# Substitutions in a nanobody against an actinomycete lipocalin-like protein

The nanobody covered a mixed surface of strands and loops on its target, a lipocalin-like domain-containing protein from Actinomycetes. The strands offered largely nonpolar side chains, with a glutamate and a histidine among them. The loops supplied a run of aspartates in one place, and an isoleucine, an asparagine and an arginine in another.

Target sequence: MRTELNRRSLLSRGGTLAPLVGLGLLGGATAATADTGDTAENRLGSPLLGTWAVKVTFDIPNRPGEDGLFAFTADRICLGTTTGAGHLSLGSWRPTTQGFEFTFRHFMYADDDGTYTGEVRVQQSGRFTSATTWTASGTGTAFDTQGNQVAVVQSATAGTRY

Starting nanobody sequence: QLQLQESGPGLVKPSETLSLTCTVSGGSISNESYYWGWIRQPPGKGLEWIGHILLSAYTKYNPSLENRVTISVDTSKNQFSLKLSSVTAADTAVYYCARAKVLSADVTAEDFGYRGQGTLVTVSS

Predicted starting complex, target first:
């Protein structure tokens, strides 16, 4: 995720007490500034609440897509798992004027012996395409066990309520 | 049950391109926890890391070779390949395809401990 640094960011972000879930960006109009669609009414009445079957595709030639199961709660929690990342993903979501955003993280483990091999952090922005379907797109960023970034992957997610 | 098998010509003429393929069975080359790569051992020398690929897309190469090396994948066949162009006698070596866990962004040849059996490639006229 590209973050725009503001040279006045430390001082101009004096009000960054509100959590900005998973975006990692605090700009001069801080990245934490809420979209006008992020209200309690929009969150509690969101069509996103509940469970979804998802299909994930990657902007990488020939990389197989993944199927997944995601859930979103009224308390801003996002949960998920996919066929390519079977460990639990934990994160959060918020409504936006255009739809919604969510972020999550999951740890990676080697399948031969269970050794921790780092983590993936995902950010997605989405919109509803019907009462029971949506699409989203964003990035997944992979990190090694030292916290160094090793890859950034663009991806899209399509959800269908179940 | 994971198996890595090198294939390709064992003799390559100077100035031509060395081309090898690694076929992987018992695991996926798209697995996010592993680098998949090529190392080599010239006669009488230690192991040299050539390069690797992560997530079927993100390559990193040894700076001494990067102008001549390409690593690519075919995920439908669960294979990855090495092309090394403009070879000379100095490129004669046993070549291994190998896997390393993603523990660090920087790697050495020794990090690629799970390897195929190796294939000797001789550069000779």
């Amino acid at each position: 995720m590209r973050t725009e640094l503001n040279r006045r960011s430390l001082l101009s972000r004096g009000g960054t007490l509100a959590p900005l879930v998973g975006l990692g960006l605090l700009g001069g109009a801080t990245a934490a500034t809420a979209d006008t669609g992020d209200t309690a009414e929009n969150r509690l009445g969101s069509p996103l609440l509940g469970t979804w079957a998802v299909k994930v595709t990657f902007d990488i030639p020939n990389r197989p897509g993944e199927d997944g199961l995601f859930a979103f709660t009224a308390d801003r929690i996002c949960l998920g798992t996919t066929t390519g990342a079977g460990h639990l993903s934990l994160g959060s979501w918020r409504p936006t004027t255009q739809g919604f955003e969510f972020t999550f993280r999951h740890f990676m483990y080697a399948d031969d012996d269970g050794t921790y091999t780092g983590e993936v952090r995902v950010q997605q922005s989405g919109r509803f395409t019907s009462a029971t379907t949506w699409t989203a797109s964003g990035t997944g960023t992979a990190f090694d066990t030292q916290g160094n970034q090793v890859a950034v992957v663009q991806s899209a997610t399509a959800g269908t309520r179940y | 049950q994971l198996q890595l098998q090198e294939s390709g010509p064992g003799l390559v003429k100077p100035s031509e391109t060395l081309s090898l393929t690694c076929t992987v069975s018992g695991g996926s080359i798209s697995n996010e926890s592993y680098y998949w790569g090529w190392i080599r051992q010239p006669p009488g020398k230690g192991l040299e890391w050539i390069g690797h690929i992560l997530l079927s897309a993100y390559t990193k190469y040894n700076p001494s070779l990067e102008n001549r090396v390409t690593i690519s994948v075919d995920t439908s066949k669960n294979q990855f390949s090495l092309k090394l162009s403009s070879v000379t006698a100095a490129d004669t070596a046993v070549y291994y395809c190998a896997r390393a866990k993603v523990l660090s962004a920087d790697v050495t040849a020794e990090d690629f401990g799970y390897r195929g059996q190796g294939t000797l490639v001789t550069v000779s006229s």

Residues are numbered sequentially along each chain, not by an antibody scheme. All structures were modelled, so every effect on binding is a prediction rather than a measurement. Each variant was made from, and compared with, the best design so far, called the parent.

## Variant 1: Arg99Asn

With Arg99Asn in CDR3, predicted binding was weaker. The binder's Arg99 had formed a salt bridge with target Asp112, in the aspartate-rich loop, whereas the shorter, neutral asparagine found no lasting partner. Binder Val102 gained packing against target Val150, but this apparently did not make up for the lost charge pair. The starting design remained the parent.

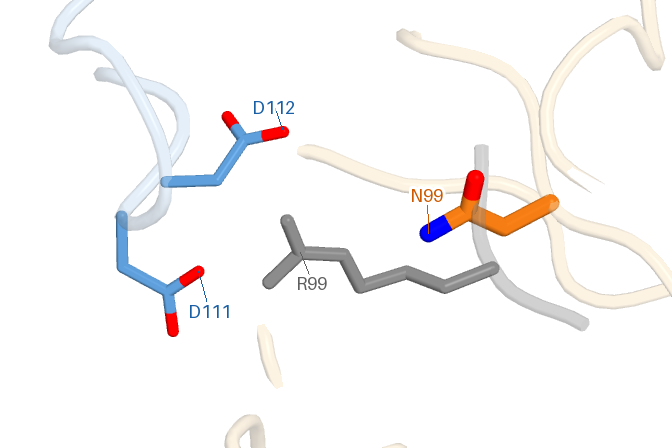
Arg99Asn beside target Asp111 and Asp112, with the old side chain in gray, the new one in orange and target residues in blue. Only one of the repeated predictions is pictured each time, with dashes for its possible hydrogen bonds; some don't hold up in repeat predictions, and the text doesn't count them.

## Variant 2: Tyr35Asn

Tyr35Asn in CDR1 brought a large predicted loss and was discarded. The binder's Tyr35 had only grazed target Val150, yet the variant could not be placed reliably on the target. So light a contact does not explain the result. The ring may have supported the nanobody's own binding loops in a way that a small polar side chain could not.

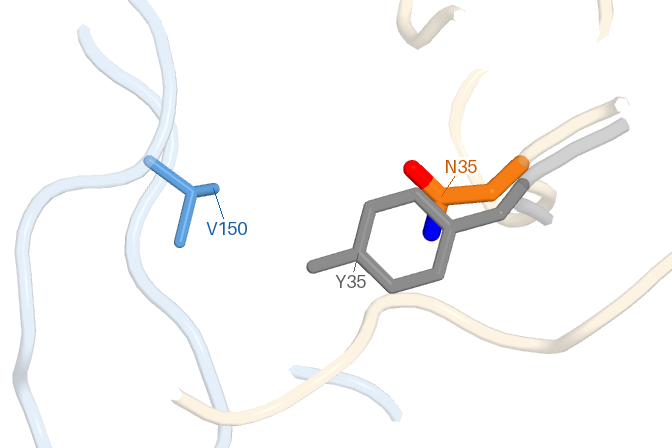
Tyr35Asn beside target Val150.

## Variant 3: Leu55Met + Ala57Leu + Ala105Tyr

When Leu55Met + Ala57Leu in CDR2 were combined with Ala105Tyr in CDR3, computed binding went down. Binder Met55 packed against target Val153, which the leucine had only brushed, and binder Leu57 lay against target Ile60 as the alanine had. Binder Tyr105 kept its backbone hydrogen bond to target Asp144 and added packing against target Val150.

However, the nanobody shifted on the surface. Its Ser30 lost a backbone hydrogen bond to target Arg63, and its framework Thr75 no longer packed against target Asn62. The added bulk may have displaced the binder, though no single substitution could be blamed. None was kept.

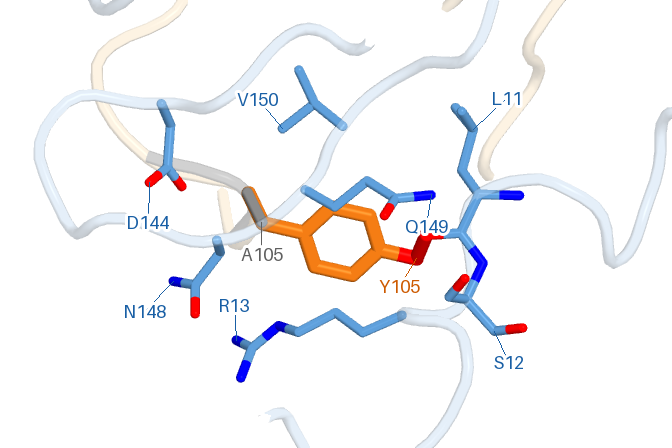
Ala105Tyr near target Asp144, Asn148, Gln149 and Val150, with the old binder laid onto the new pose.

## Variant 4: Glu32Gln + Ser33Phe + Leu55Trp

Glu32Gln + Ser33Phe + Leu55Trp made the modelled interaction far weaker, and the parent was retained. In the parent's CDR1, Glu32 had hydrogen-bonded to target His106 and rested against target Met108. Binder Ser33 had hydrogen-bonded to the target's Tyr109 backbone and to its Thr117, while binder Leu55 in CDR2 made only glancing contacts.

The variant gave no dependable complex from which to read new contacts. Phenylalanine cannot reproduce serine's side-chain hydrogen bonds, and the large rings may have crowded the interface, but this variant did not separate those effects.

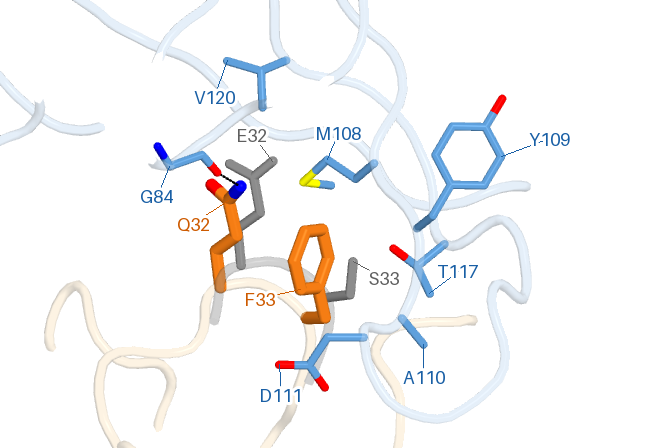
Ser33Phe and Glu32Gln among target Gly84, Met108, Tyr109, Ala110, Asp111, Thr117 and Val120.

## Variant 5: Ser33Ala

After Ser33Ala in CDR1, predicted affinity fell. The binder's alanine still packed against target Thr117, but the hydrogen bonds to that residue and to the target's Tyr109 backbone were gone. Because alanine is serine without its hydroxyl, the comparison suggested that this small polar group did useful work. Serine stayed.

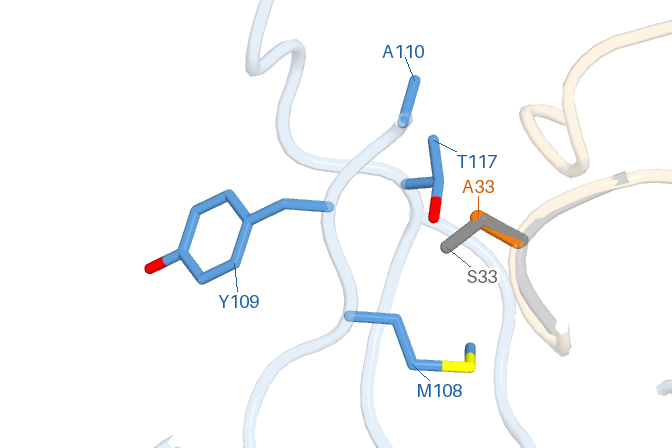
Ser33Ala with target Met108, Tyr109, Ala110 and Thr117.

## Variant 6: Tyr35Leu

Tyr35Leu in CDR1 weakened predicted binding and was not carried forward. The tyrosine's faint touch on target Val150 gave way to no persistent contact at all. The penalty was smaller than with asparagine, which would fit a need for nonpolar bulk that leucine only partly met. The target contacts alone did not account for the difference.

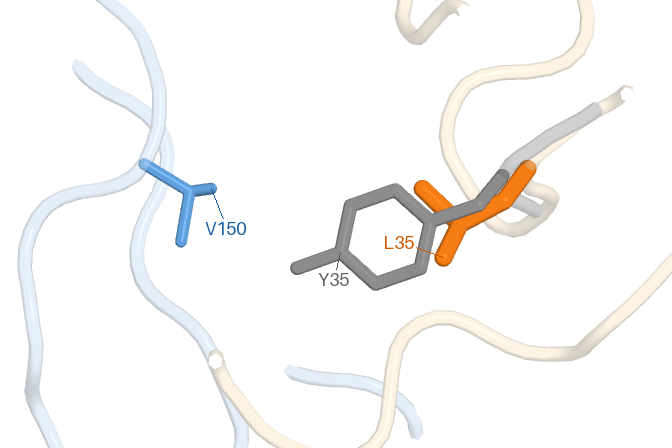
Tyr35Leu beside target Val150.

## Variant 7: Leu103Tyr

With Leu103Tyr in CDR3, computed binding went down sharply. The binder's Leu103 had packed against target Thr117 while its backbone hydrogen-bonded to target Thr145. With tyrosine, the model settled on no trustworthy arrangement of the two proteins. The longer, rigid ring may not have fitted at this spot, and the parent kept its leucine.

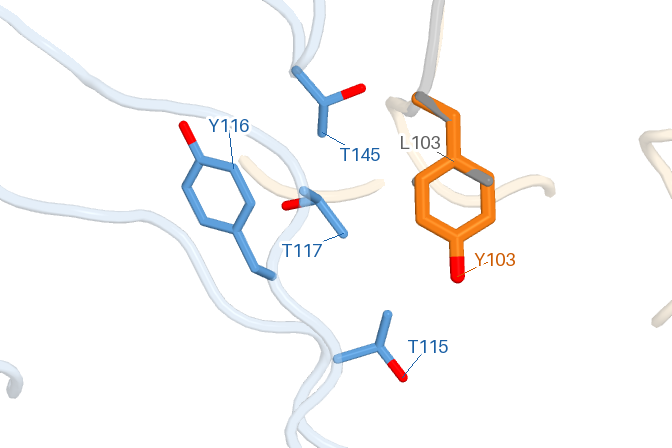
Leu103Tyr near target Thr115, Tyr116, Thr117 and Thr145.

## Variant 8: Lys101His

Lys101His in CDR3 produced a large predicted loss and was dropped. The binder's Lys101 had used its whole side chain, lying against target Ala110, Thr115 and Thr117 and forming salt bridges with target Asp112 and Asp113. The variant's position on the target was too uncertain to interpret. Histidine is shorter and mostly uncharged at neutral pH, so it probably lacked both the reach and the charge that suited this acidic loop.

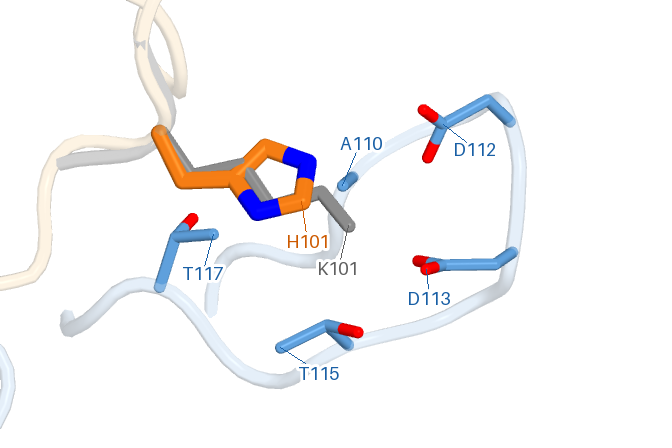
Lys101His with target Ala110, Asp112, Asp113, Thr115 and Thr117, the variant laid onto the earlier design's pose.

## Variant 9: Glu32Tyr

With Glu32Tyr in CDR1, predicted affinity rose. The glutamate had hydrogen-bonded to target His106 and packed against target Met108. The tyrosine packed more broadly, against target Arg63, His106, Met108 and Val120, and hydrogen-bonded to target Glu66. Elsewhere, binder Arg99 gained a salt bridge with target Asp111.

A ring tipped with a hydroxyl plausibly suited this partly nonpolar site, since it could cover the methionine and valine and also donate a hydrogen bond to a carboxylate that glutamate would tend to repel. This variant became the parent.

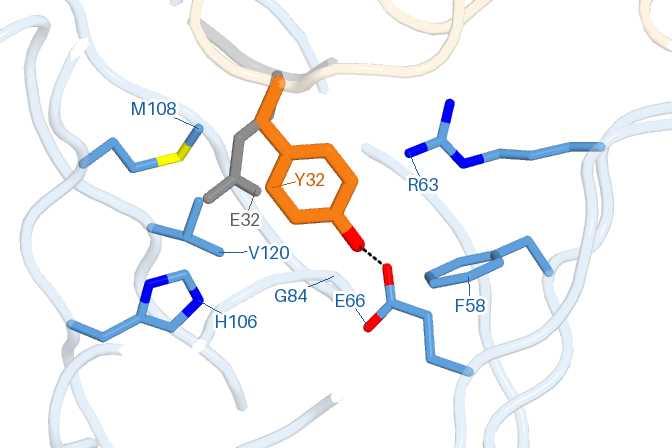
Glu32Tyr among target Arg63, Glu66, His106, Met108 and Val120.

## Variant 10: Asn31His

Asn31His in CDR1 made the modelled interaction stronger. The asparagine had hydrogen-bonded to target Asp111, and the histidine packed against that residue instead. Next door, binder Tyr32 gained packing against target Glu66 and Gly84 while losing it against His106. Binder Ser33 picked up target Ala110, and binder Arg99 gave up its salt bridge to target Asp111.

Given these mixed exchanges, the benefit may have come from a resettling of CDR1 as much as from the histidine's own contact. His31 joined Tyr32 in the parent.

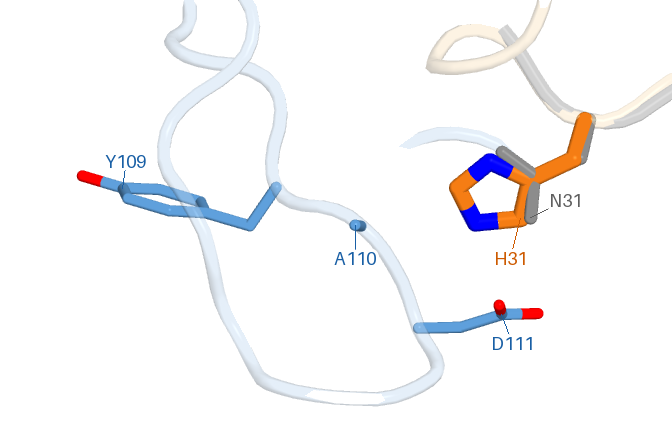
Asn31His beside target Tyr109, Ala110 and Asp111.

## Variant 11: Ser33Phe

Ser33Phe, this time alone, left predicted binding far weaker. The ring packed against target Tyr109, Ala110, Asp111 and Thr117, but the serine's hydrogen bonds disappeared. Its CDR1 neighbours also suffered: binder His31 lost its packing against target Asp111, and binder Tyr32 lost its hydrogen bond and packing with target Glu66.

Read alongside Ser33Ala, this suggested that removing the hydroxyl was costly and that adding bulk compounded the cost by disturbing the loop. The parent was unchanged.

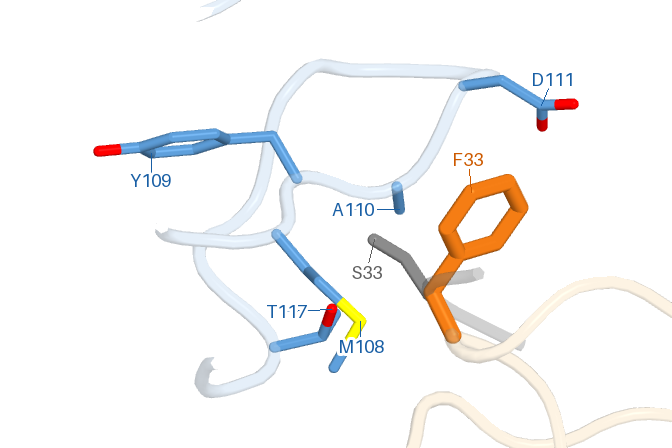
Ser33Phe with target Met108, Tyr109, Ala110, Asp111 and Thr117.

## Variant 12: Ile29Val + Leu54Phe + Leu55Phe

With Ile29Val + Leu54Phe + Leu55Phe, computed binding went up. Binder position 29 in CDR1 had no stable target contact before or after. In CDR2, Leu54 had packed against target Val150, and Phe54 extended this to target Ala142 and Ala151. Binder Leu55 had rested against target Arg63, and Phe55 also reached target Phe58, Ile60 and Val153.

The binder's His31, Tyr32 and Tyr35 gained packing against target Ala110, His106 and Val150, respectively, while its Thr75 lost packing against target Asn62. Fuller coverage of the nonpolar strand surface by the rings was a likely source of the gain, although the substitutions were not separated here. All three passed into the new parent.

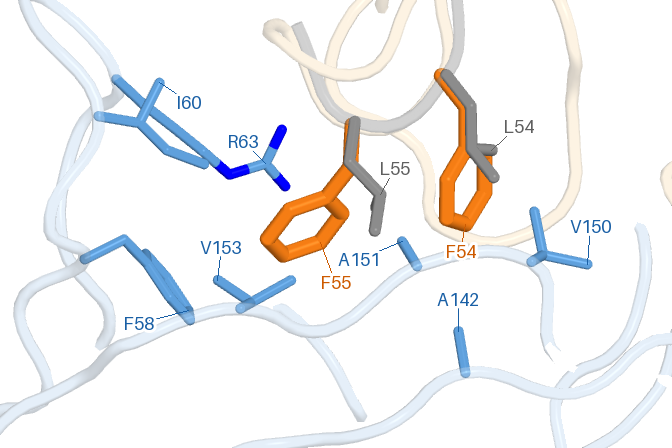
Leu55Phe and Leu54Phe with target Phe58, Ile60, Arg63, Ala142, Val150, Ala151 and Val153.

## Variant 13: Ser30Phe + Tyr58Gln + Arg99Asp

After Ser30Phe + Tyr58Gln + Arg99Asp, one substitution in each CDR, predicted affinity fell steeply. Binder position 30 traded its backbone hydrogen bond to target Arg63 for packing against Arg63 and Pro64. Binder Tyr58 had lain across target Ile60, Ala151, Val152 and Val153 and hydrogen-bonded to the Val152 backbone, whereas glutamine kept only the packing against Ala151. Binder Asp99 lost the salt bridge to target Asp112 and brought a negative charge toward the acidic loop.

Binder Tyr32 also lost its hold on target Glu66 and Gly84, and new contacts by binder His31, Phe55 and Thr75 evidently did not compensate. Any of the substitutions could have contributed, and the set was rejected.

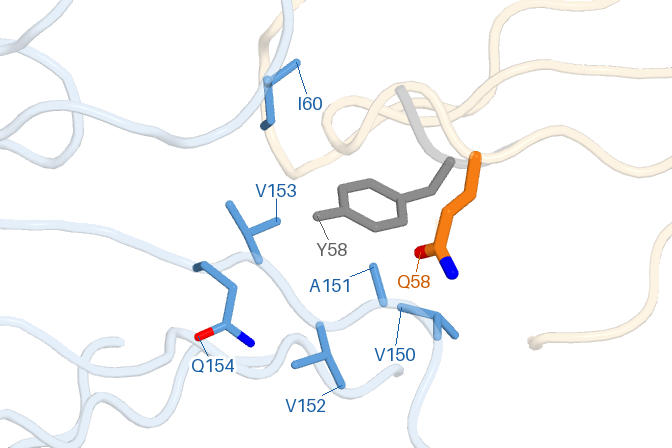
Tyr58Gln beside target Ile60 and the stretch from Val150 to Gln154.

## Variant 14: Leu103Gly

Leu103Gly in CDR3 left predicted binding about the same. Glycine kept the backbone hydrogen bond to target Thr145, and binder Val102 took over the packing against target Thr117. The binder's Ser33 and Tyr35 lost their packing against target Ala110 and Val150, respectively. The leucine side chain therefore seemed dispensable, but removing it offered no advantage and the parent stood.

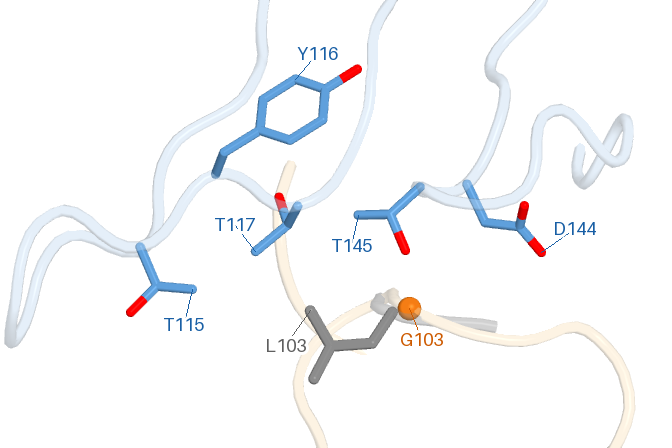
Leu103Gly near target Thr115, Tyr116, Thr117, Asp144 and Thr145.

## Variant 15: Leu103Ile

With Leu103Ile, computed binding was essentially unchanged, and leucine again stayed. Isoleucine did not pack against target Thr117, but its backbone remained hydrogen-bonded to target Thr145, now including that residue's main chain. Binder Ser33 lost its packing against target Ala110. Together with glycine and tyrosine, this pointed to a position that worked mainly through its backbone and had limited room for a large ring.

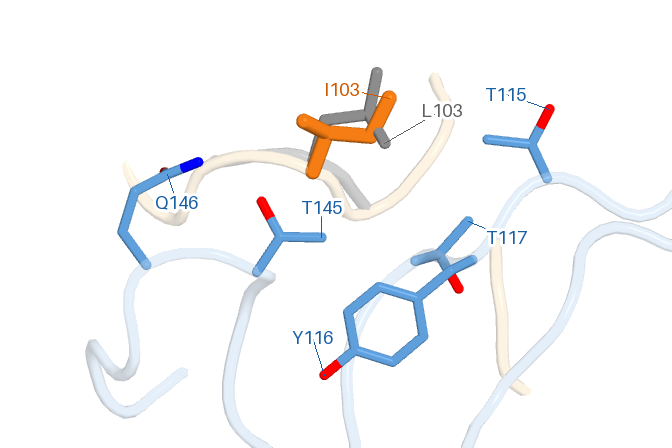
Leu103Ile near target Thr115, Tyr116, Thr117, Thr145 and Gln146.

## Variant 16: Phe55Ile

Phe55Ile in CDR2 gave a predicted loss and was not kept. Isoleucine still packed against target Arg63 but no longer against target Phe58, Ile60 or Val153. Binder Tyr32 gained a hydrogen bond and packing with target Arg63 while losing packing against Glu66 and His106. Binder His31 lost target Ala110, and binder Thr75 regained packing against target Asn62.

This single substitution supported a contribution from Phe55 itself, probably because its ring spanned a nonpolar patch that a shorter, branched side chain could not.

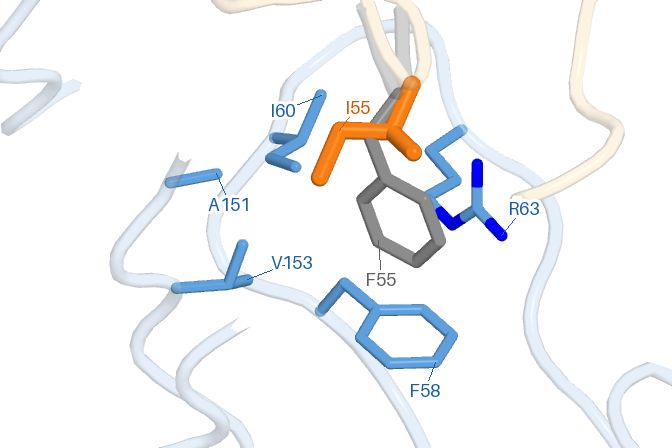
Phe55Ile among target Phe58, Ile60, Arg63, Ala151 and Val153.

## The final design

The best design was variant 12, which carried Ile29Val + Asn31His + Glu32Tyr + Leu54Phe + Leu55Phe. Its predicted binding was far stronger than that of the starting nanobody, and its interface was modelled with confidence.

Final nanobody sequence: QLQLQESGPGLVKPSETLSLTCTVSGGSVSHYSYYWGWIRQPPGKGLEWIGHIFFSAYTKYNPSLENRVTISVDTSKNQFSLKLSSVTAADTAVYYCARAKVLSADVTAEDFGYRGQGTLVTVSS

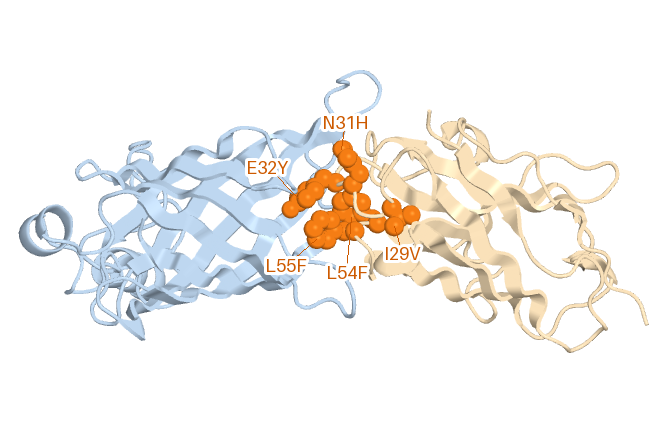
The whole final complex, with the target in pale blue, the binder in pale orange and the side chains that differ from the start as orange spheres.

## What the predictions favored

Over the target's nonpolar strand surface and nearby Ile60, the predictions favored aromatic side chains in CDR2. Binder Phe55 had the most direct support, while Phe54 and Tyr58 packed broadly but were changed only in combinations. In CDR1, they favored histidine at 31, a tyrosine at 32 that could both pack and hydrogen-bond to target Glu66, and a small hydroxyl-bearing serine at 33. Opposite the target's Asp111 to Asp113, they favored long, positively charged side chains, supplied by Arg99 and Lys101 in CDR3.

The changes to avoid, by the same predictions, were removing either positive charge, removing the hydroxyl at binder position 33, and placing a large ring at 33 or 103, although 103 accepted glycine or isoleucine with its backbone still bonded to target Thr145. Binder Tyr35 was also best left alone despite its modest contact. Added bulk appeared to help where it covered nonpolar surface and left the surrounding polar contacts largely in place.